# Recognition of a Sphingomonas DUF6883 protein by a helical minibinder

The target was a DUF6883 domain-containing protein from Sphingomonas. Its binding site was a largely nonpolar patch of helices and adjoining loops, bordered by charged side chains.

Target sequence: MIGLPGIRVVEIAKVEAYLLNRDHPTGRAKATFFGRFGYDSSDPIAFAVALDRHGATRPIVRTSSNAYGIKHEVRCSLETPDGRNPCIVTIWLQPDGEAGCRLVTAYPADHR

Starting sequence of the 65-residue binder: NAEEEFIEKVMKETGVKSPAAVQYLMQKARNKGVTDPEELEKVVMKLFKKYSKKSKMFRKFLKLN

Predicted structure:
Amino acid sequence: MIGLPGIRVVEIAKVEAYLLNRDHPTGRAKATFFGRFGYDSSDPIAFAVALDRHGATRPIVRTSSNAYGIKHEVRCSLETPDGRNPCIVTIWLQPDGEAGCRLVTAYPADHR
Amino acid sequence: NAEEEFIEKVMKETGVKSPAAVQYLMQKARNKGVTDPEELEKVVMKLFKKYSKKSKMFRKFLKLN
Repeated sequence: MIGLPGIRVVEIAKVEAYLLNRDHPTGRAKATFFGRFGYDSSDPIAFAVALDRHGATRPIVRTSSNAYGIKHEVRCSLETPDGRNPCIVTIWLQPDGEAGCRLVTAYPADHR
Repeated sequence: NAEEEFIEKVMKETGVKSPAAVQYLMQKARNKGVTDPEELEKVVMKLFKKYSKKSKMFRKFLKLN
């Protein structure tokens, strides 16, 4: 299955309070990782756009249902400012009764 | 839906090819307390101009076809 269709939502809180927040109790390792490739809190919009492009263009490798809707896992290359384009997973949720998806999280592909 | 229509309108007016960029700026405007649709559009346009001046990566991504 090629990339997620429709409008994907990347929430400010997910990016600025979690994925790029080096002080977040559970997200700080992710923030450190993305920072190594050039994404930090000084340019959160570029990161949000890159995550959206990842969801739009990379293969969906798993789809599952849960109590909240349909969850999609998308894998691999994330476009990064330094051009190293690391392999990551983005997780997206399409809530029941909605056409669009929201970013749940993102992490390195070899991360748990 | 109405949010998708708003995003598409802003994309046409700015030439921005990224719905995600527009949606993200809408969130920033709403976090500042902007609720009126016409005011929201004006604030999103101001933020777009601001980030276009300050972010090399933002400009790079916006030039993608």

Target residues V10, I12, I45, A46, A48, V49 and A50 formed the nonpolar surface, with E16, D43, D52, R53 and E79 around it. The binder met this site mainly through helices 2 and 4.

All structures and binding effects described here were computed, not measured. Each design was made by mutating the parent sequence, the best binder up to that point, and was compared with it.

## 1. F58→I and L64→F

Relative to the starting sequence, F58→I with L64→F left the predicted association about the same. In helix 4, isoleucine kept the contact with target I45 and added A46, while position 64 lost its hold on target R53. Neither mutation was retained.

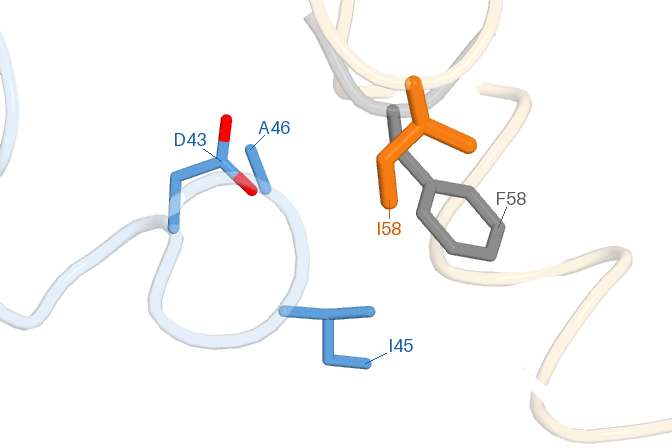
F58→I beside target D43, I45 and A46, with the old side chain gray, the new one orange and target residues blue. Dashes in these pictures mark polar contacts in a single prediction; some don't hold up in repeat predictions, and the text doesn't count them.

## 2. A21→L and Y24→W

With A21→L and Y24→W, predicted affinity fell sharply. In helix 2, A21 had grazed target V49, while Y24 had rested on target I12, V15, I45 and A48 and hydrogen-bonded to E16. The variant could not be placed reliably. Added bulk may have crowded the interface, although neither mutation was tested alone.

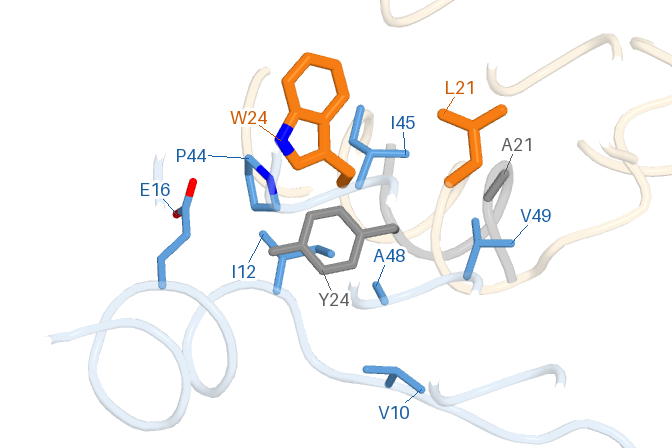
Y24→W and A21→L near target I12, E16, I45 and V49.

## 3. E4→D and L25→S

In brief, the prediction for E4→D with L25→S was much worse. E4 in helix 1 had touched target I7, and L25 in helix 2 had covered target I45. No dependable complex emerged, perhaps because a small, polar serine could not replace that nonpolar cover.

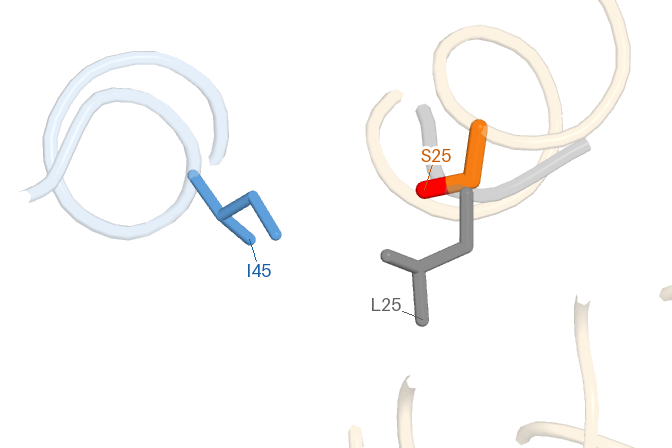
L25→S beside target I45, overlaid on the parent's pose.

## 4. Q23→S and M57→F

Given Q23→S and M57→F, binding was expected to be essentially unaltered. Serine touched target V9 as glutamine had. In helix 4, phenylalanine kept methionine's contact with target P81 but exchanged A46 for Y39 and T80. The starting sequence remained the parent.

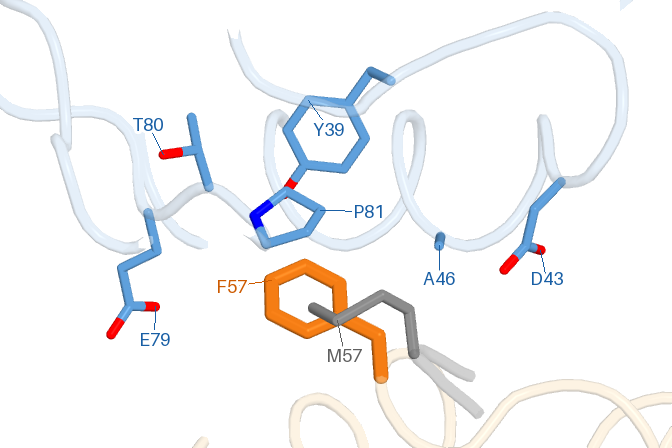
M57→F near target Y39, A46, T80 and P81.

## 5. E4→M and F58→W

Once E4→M and F58→W were introduced, the modelled interaction strengthened. Position 4 lost steady contact with target I7. Tryptophan stayed against target I45 and added a hydrogen bond to D43, which phenylalanine had no donor to make. Binder Y24 also changed hydrogen-bond partners, from target E16 to D52 and the V10 backbone. This design became the parent sequence.

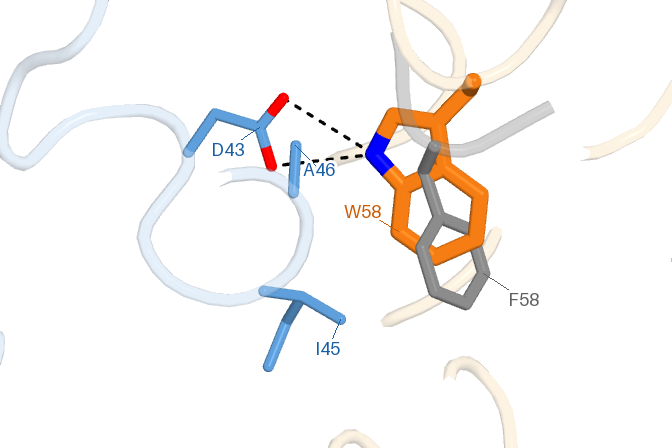
F58→W beside target D43, I45 and A46.

## 6. W58→F

Relative to the new parent sequence, the reversion W58→F weakened the predicted association. Contact with target I45 survived, but the bond to D43 disappeared, as did those from binder Y24 to target V10 and D52. Because M4 remained, the comparison isolated a benefit of tryptophan in this background.

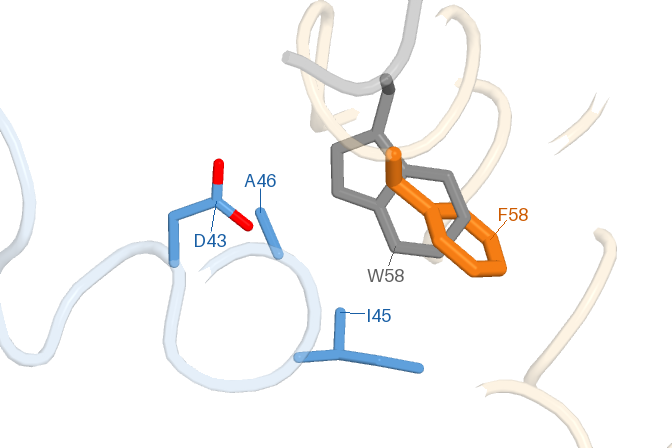
W58→F beside target D43, I45 and A46.

## 7. A21→G and Y24→F

With A21→G and Y24→F, expected affinity dropped steeply. Binder A21 had lightly touched target I45 and V49, and the Y24 hydroxyl had bonded to target V10 and D52. The variant had no trustworthy placement. Loss of the hydroxyl, or loosening of helix 2 by glycine, could have been responsible.

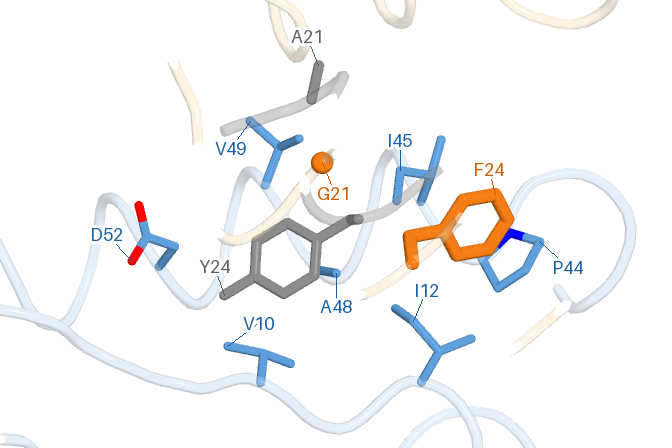
Y24→F and A21→G near target V10, I45, V49 and D52.

## 8. Y24→F and W58→F

In a word, the forecast for Y24→F with W58→F was worse. Both positions lost their hydrogen bonds, although F24 lay against target I12, P44, I45 and A48, and F58 still met target I45. The reversion alone had already been unfavorable, so the cost of F24 was unclear. The milder outcome suggested that glycine had contributed to the decline in design 7.

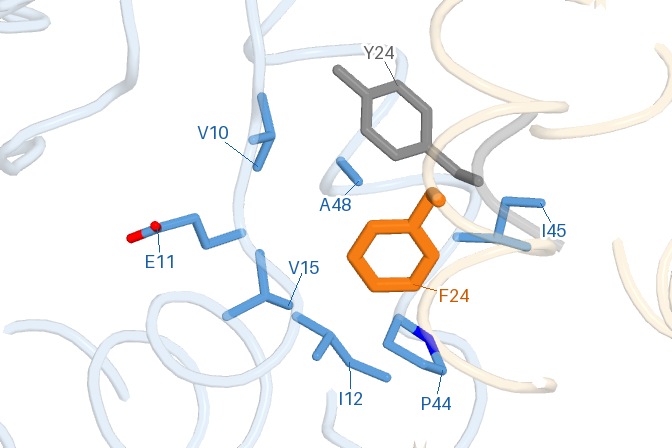
Y24→F near target I12, P44, I45 and A48.

## 9. F61→L

Given F61→L, diminished binding was expected. In helix 4, phenylalanine had spanned target V49, A50, R53 and E79, whereas leucine reached only A46. The bond from binder W58 to target D43 also vanished, suggesting that the helix sat differently with the smaller side chain.

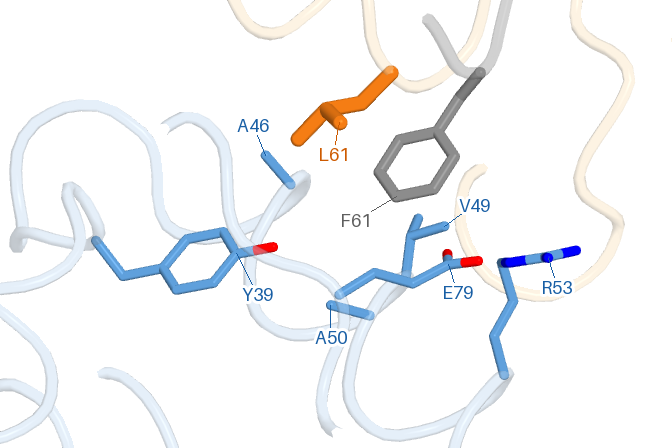
F61→L near target A46, V49, A50, R53 and E79.

## 10. Y24→R and F61→Q

Once Y24→R and F61→Q were introduced, the computed interaction weakened greatly. Both aromatic rings had covered nonpolar surface around target V49, and no reliable complex was found without them. Burying charged or polar replacements there was probably costly.

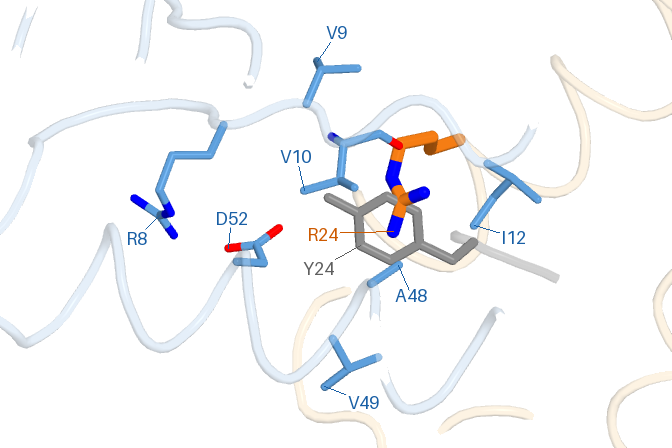
Y24→R near target V10, I12, V49 and D52, overlaid on the parent's pose.

## 11. W58→F and F61→L

Relative to the parent sequence, W58→F with F61→L strengthened the predicted association. F58 gave up the bond to target D43 but touched I45 and V49, while L61 spread across target A46, V49, A50, R53 and E79. Binder Y24 returned to bonding with target E16.

Each mutation had been unfavorable alone. Positions 58 and 61 lay about a helical turn apart, so the smaller ring plausibly let leucine settle where tryptophan had not. This design, still carrying M4, became the parent sequence.

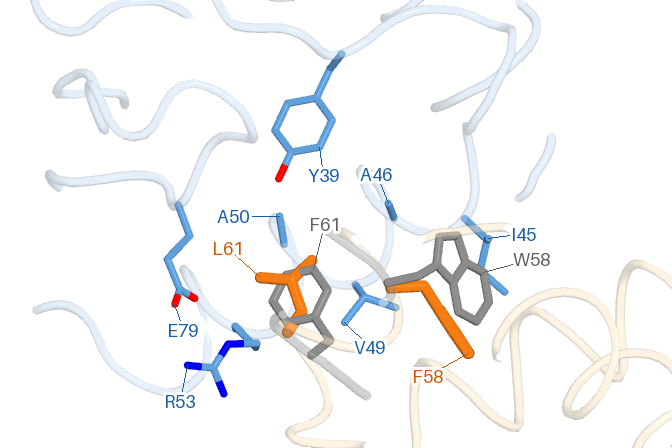
F61→L and W58→F near target I45, A46, V49, R53 and E79.

## 12. Q27→H and M57→Y

With Q27→H and M57→Y, predicted affinity decreased greatly. Q27 in helix 2 had hydrogen-bonded to the target backbone at V10 and I12, and M57 had nestled among target Y39, A46, E79, T80 and P81. The variant's placement was uncertain. Since design 4 had tolerated a ring at 57, loss of the glutamine amide was a plausible but unproven cause.

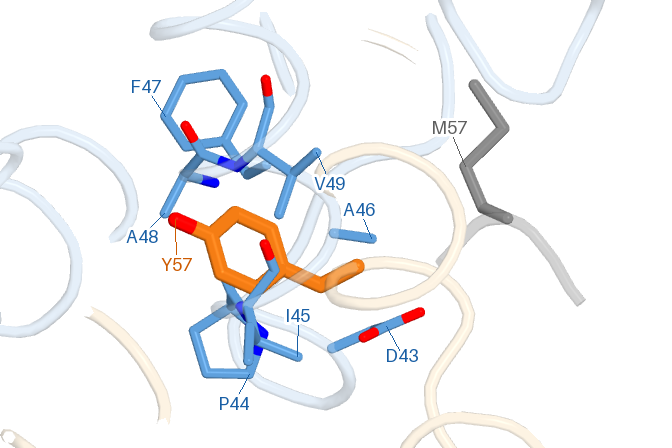
M57→Y near target D43, I45 and A46, overlaid on the parent's pose.

## 13. L61→F and L62→V

The computed verdict on L61→F with L62→V was, in a word, worse. Phenylalanine kept most of leucine's contacts but lost target R53, and the shorter valine no longer reached target V49. Binder M57 also withdrew from target Y39, A46 and E79. Either mutation could have unsettled helix 4.

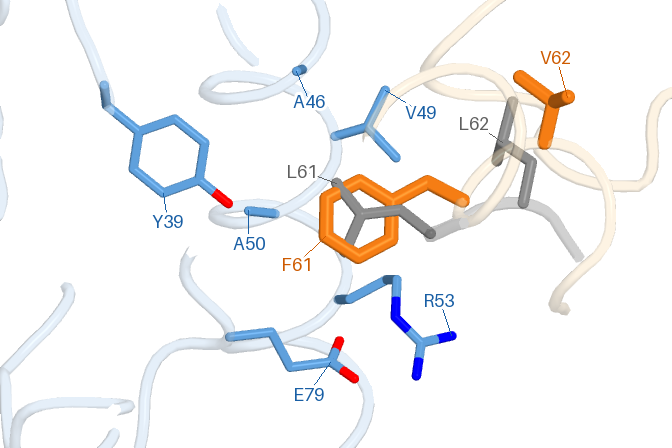
L61→F and L62→V near target A46, V49, R53 and E79.

## 14. Y24→L

Given Y24→L, improved binding was expected. Leucine surrendered the hydrogen bond to target E16 and the contacts with V15 and I45, kept I12 and A48, and gained V10 and V49. A compact nonpolar fit apparently mattered more here than the hydroxyl did. This design became the parent sequence.

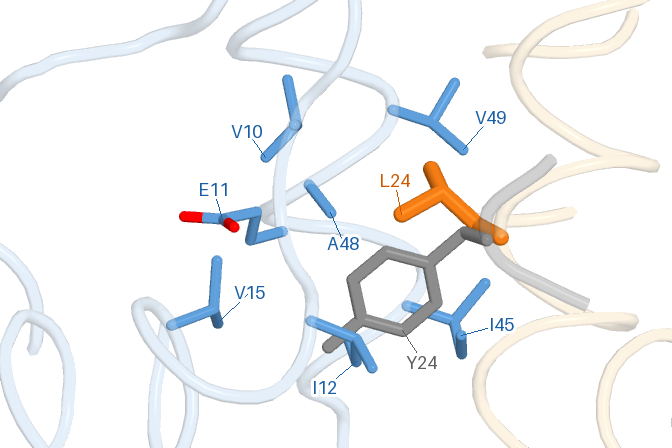
Y24→L among target V10, I12, A48 and V49.

## 15. L61→K

Once L61→K was introduced, the modelled interaction weakened severely. Lysine formed a salt bridge with target E79 but brought its positive charge close to target R53, and of leucine's broad packing only the contact with target V49 remained. The ion pair evidently could not repay the repulsion and lost packing.

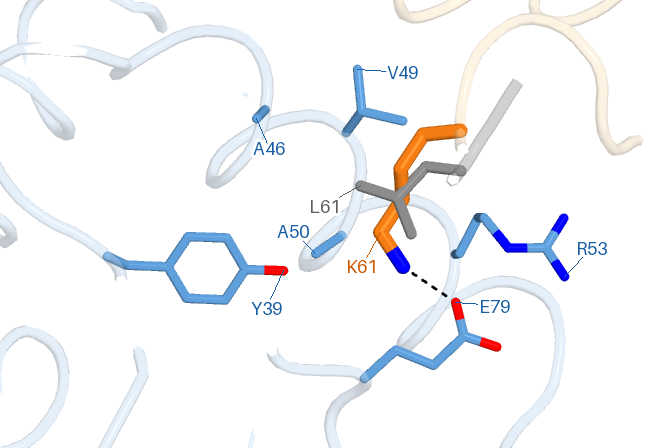
L61→K near target V49, R53 and E79.

## 16. Y51→L and S55→M

Relative to the parent sequence, Y51→L with S55→M greatly weakened the predicted association. Y51 in helix 3 had leaned on target I45, and S55 in the following loop had hydrogen-bonded to target D43. Methionine lacked the hydroxyl for that bond, but no reliable structure emerged, and the two effects could not be separated.

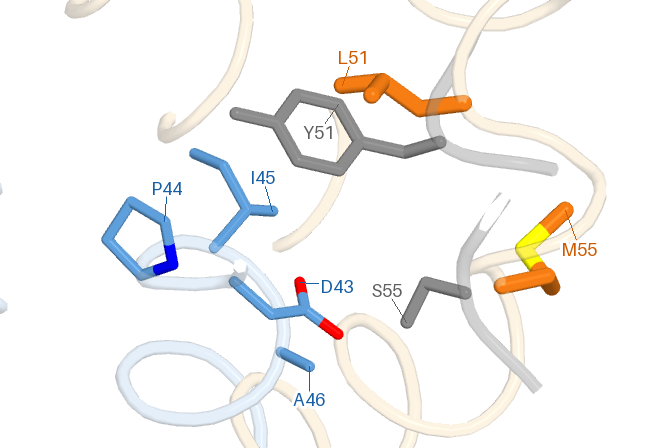
Y51→L and S55→M near target D43 and I45, overlaid on the parent's pose.

## 17. L24→K and Y51→R

With L24→K and Y51→R, expected affinity plunged. L24 had lain among target V10, I12, A48 and V49, and Y51 against target I45. The variant found no convincing binding mode, probably because both mutations brought charge to nonpolar surface.

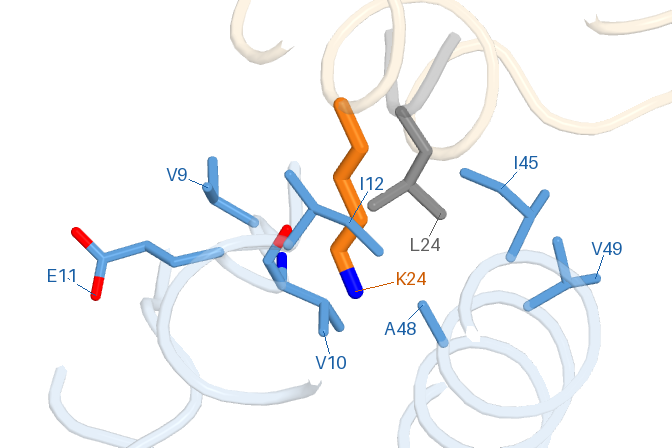
L24→K near target V10, I12, A48 and V49, overlaid on the parent's pose.

## 18. L24→R and K28→E

In short, L24→R with K28→E was predicted to be far worse. Arginine bonded to the target V10 backbone and touched I45 and V49, but abandoned I12 and A48. Charge reversal at 28, also in helix 2, removed a salt bridge to target E16, leaving glutamate only brushing I45. Binder Q27 lost its bonds to the target backbone and L25 left target I45, suggesting that the helix had shifted.

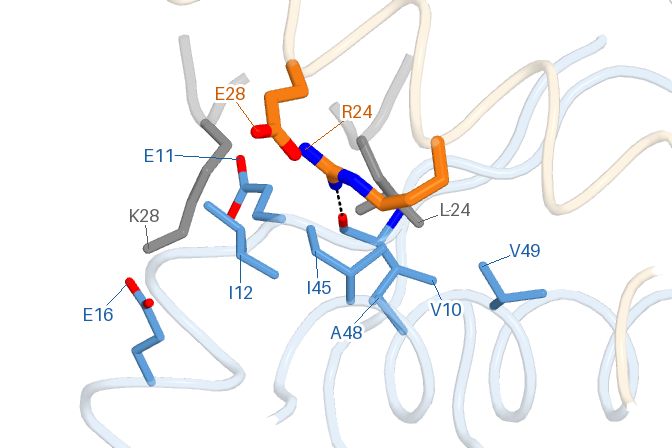
L24→R and K28→E near target V10, I12, E16 and I45.

## 19. L24→M and F58→L

Given L24→M and F58→L, greatly diminished binding was expected. Methionine kept target I12 and A48 but traded V10 and V49 for V15 and I45. Leucine at 58 kept target I45 and added A46 and V49. These contacts did not explain so large a decline.

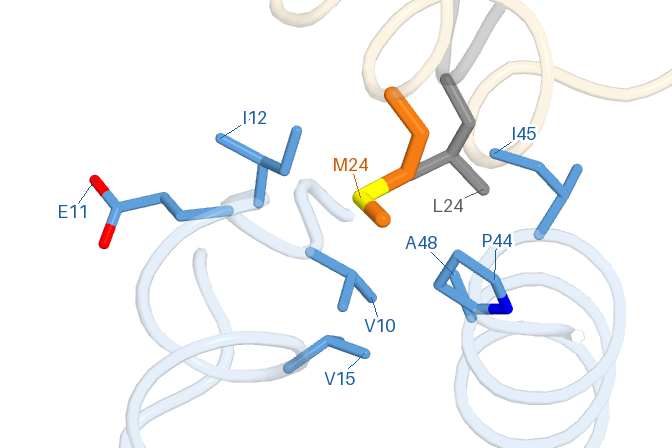
L24→M near target V10, I12, V15, I45 and A48.

## The preferred sequence and what the site favored

Design 14 was the best overall. It carried E4→M, Y24→L and F61→L, and was predicted to bind far better than the starting sequence, with a confidently modelled interface.

Final sequence: NAEMEFIEKVMKETGVKSPAAVQLLMQKARNKGVTDPEELEKVVMKLFKKYSKKSKMFRKLLKLN

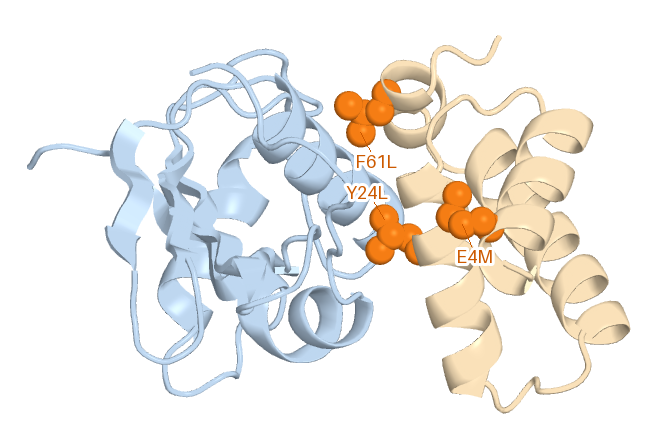
The final complex, with the target pale blue, the binder pale orange and side chains differing from the start shown as orange spheres.

The predictions favored leucine at binder positions 24 and 61, the first against target V10, I12, A48 and V49, the second across target A46, V49, A50, R53 and E79. Binder L25, Y51 and F58 gathered around target I45, while M57 reached the target loop from E79 to P81. The preferred ring at 58 depended on its neighbor: tryptophan with F61, but phenylalanine with L61. M4 made no steady final contact and had no demonstrated benefit of its own.

Around this core, the favored design kept an amide at binder position 27 for the target backbone, a positive charge at 28 for target E16, and a hydroxyl at 55 for target D43, although none was tested alone. The predictions disfavored designs that removed these polar contacts, placed charge at 24 or 61, stripped the cover from target I45, or replaced the small alanine at binder position 21. Even conservative nonpolar exchanges could be costly, so each side chain was best judged together with its neighbors.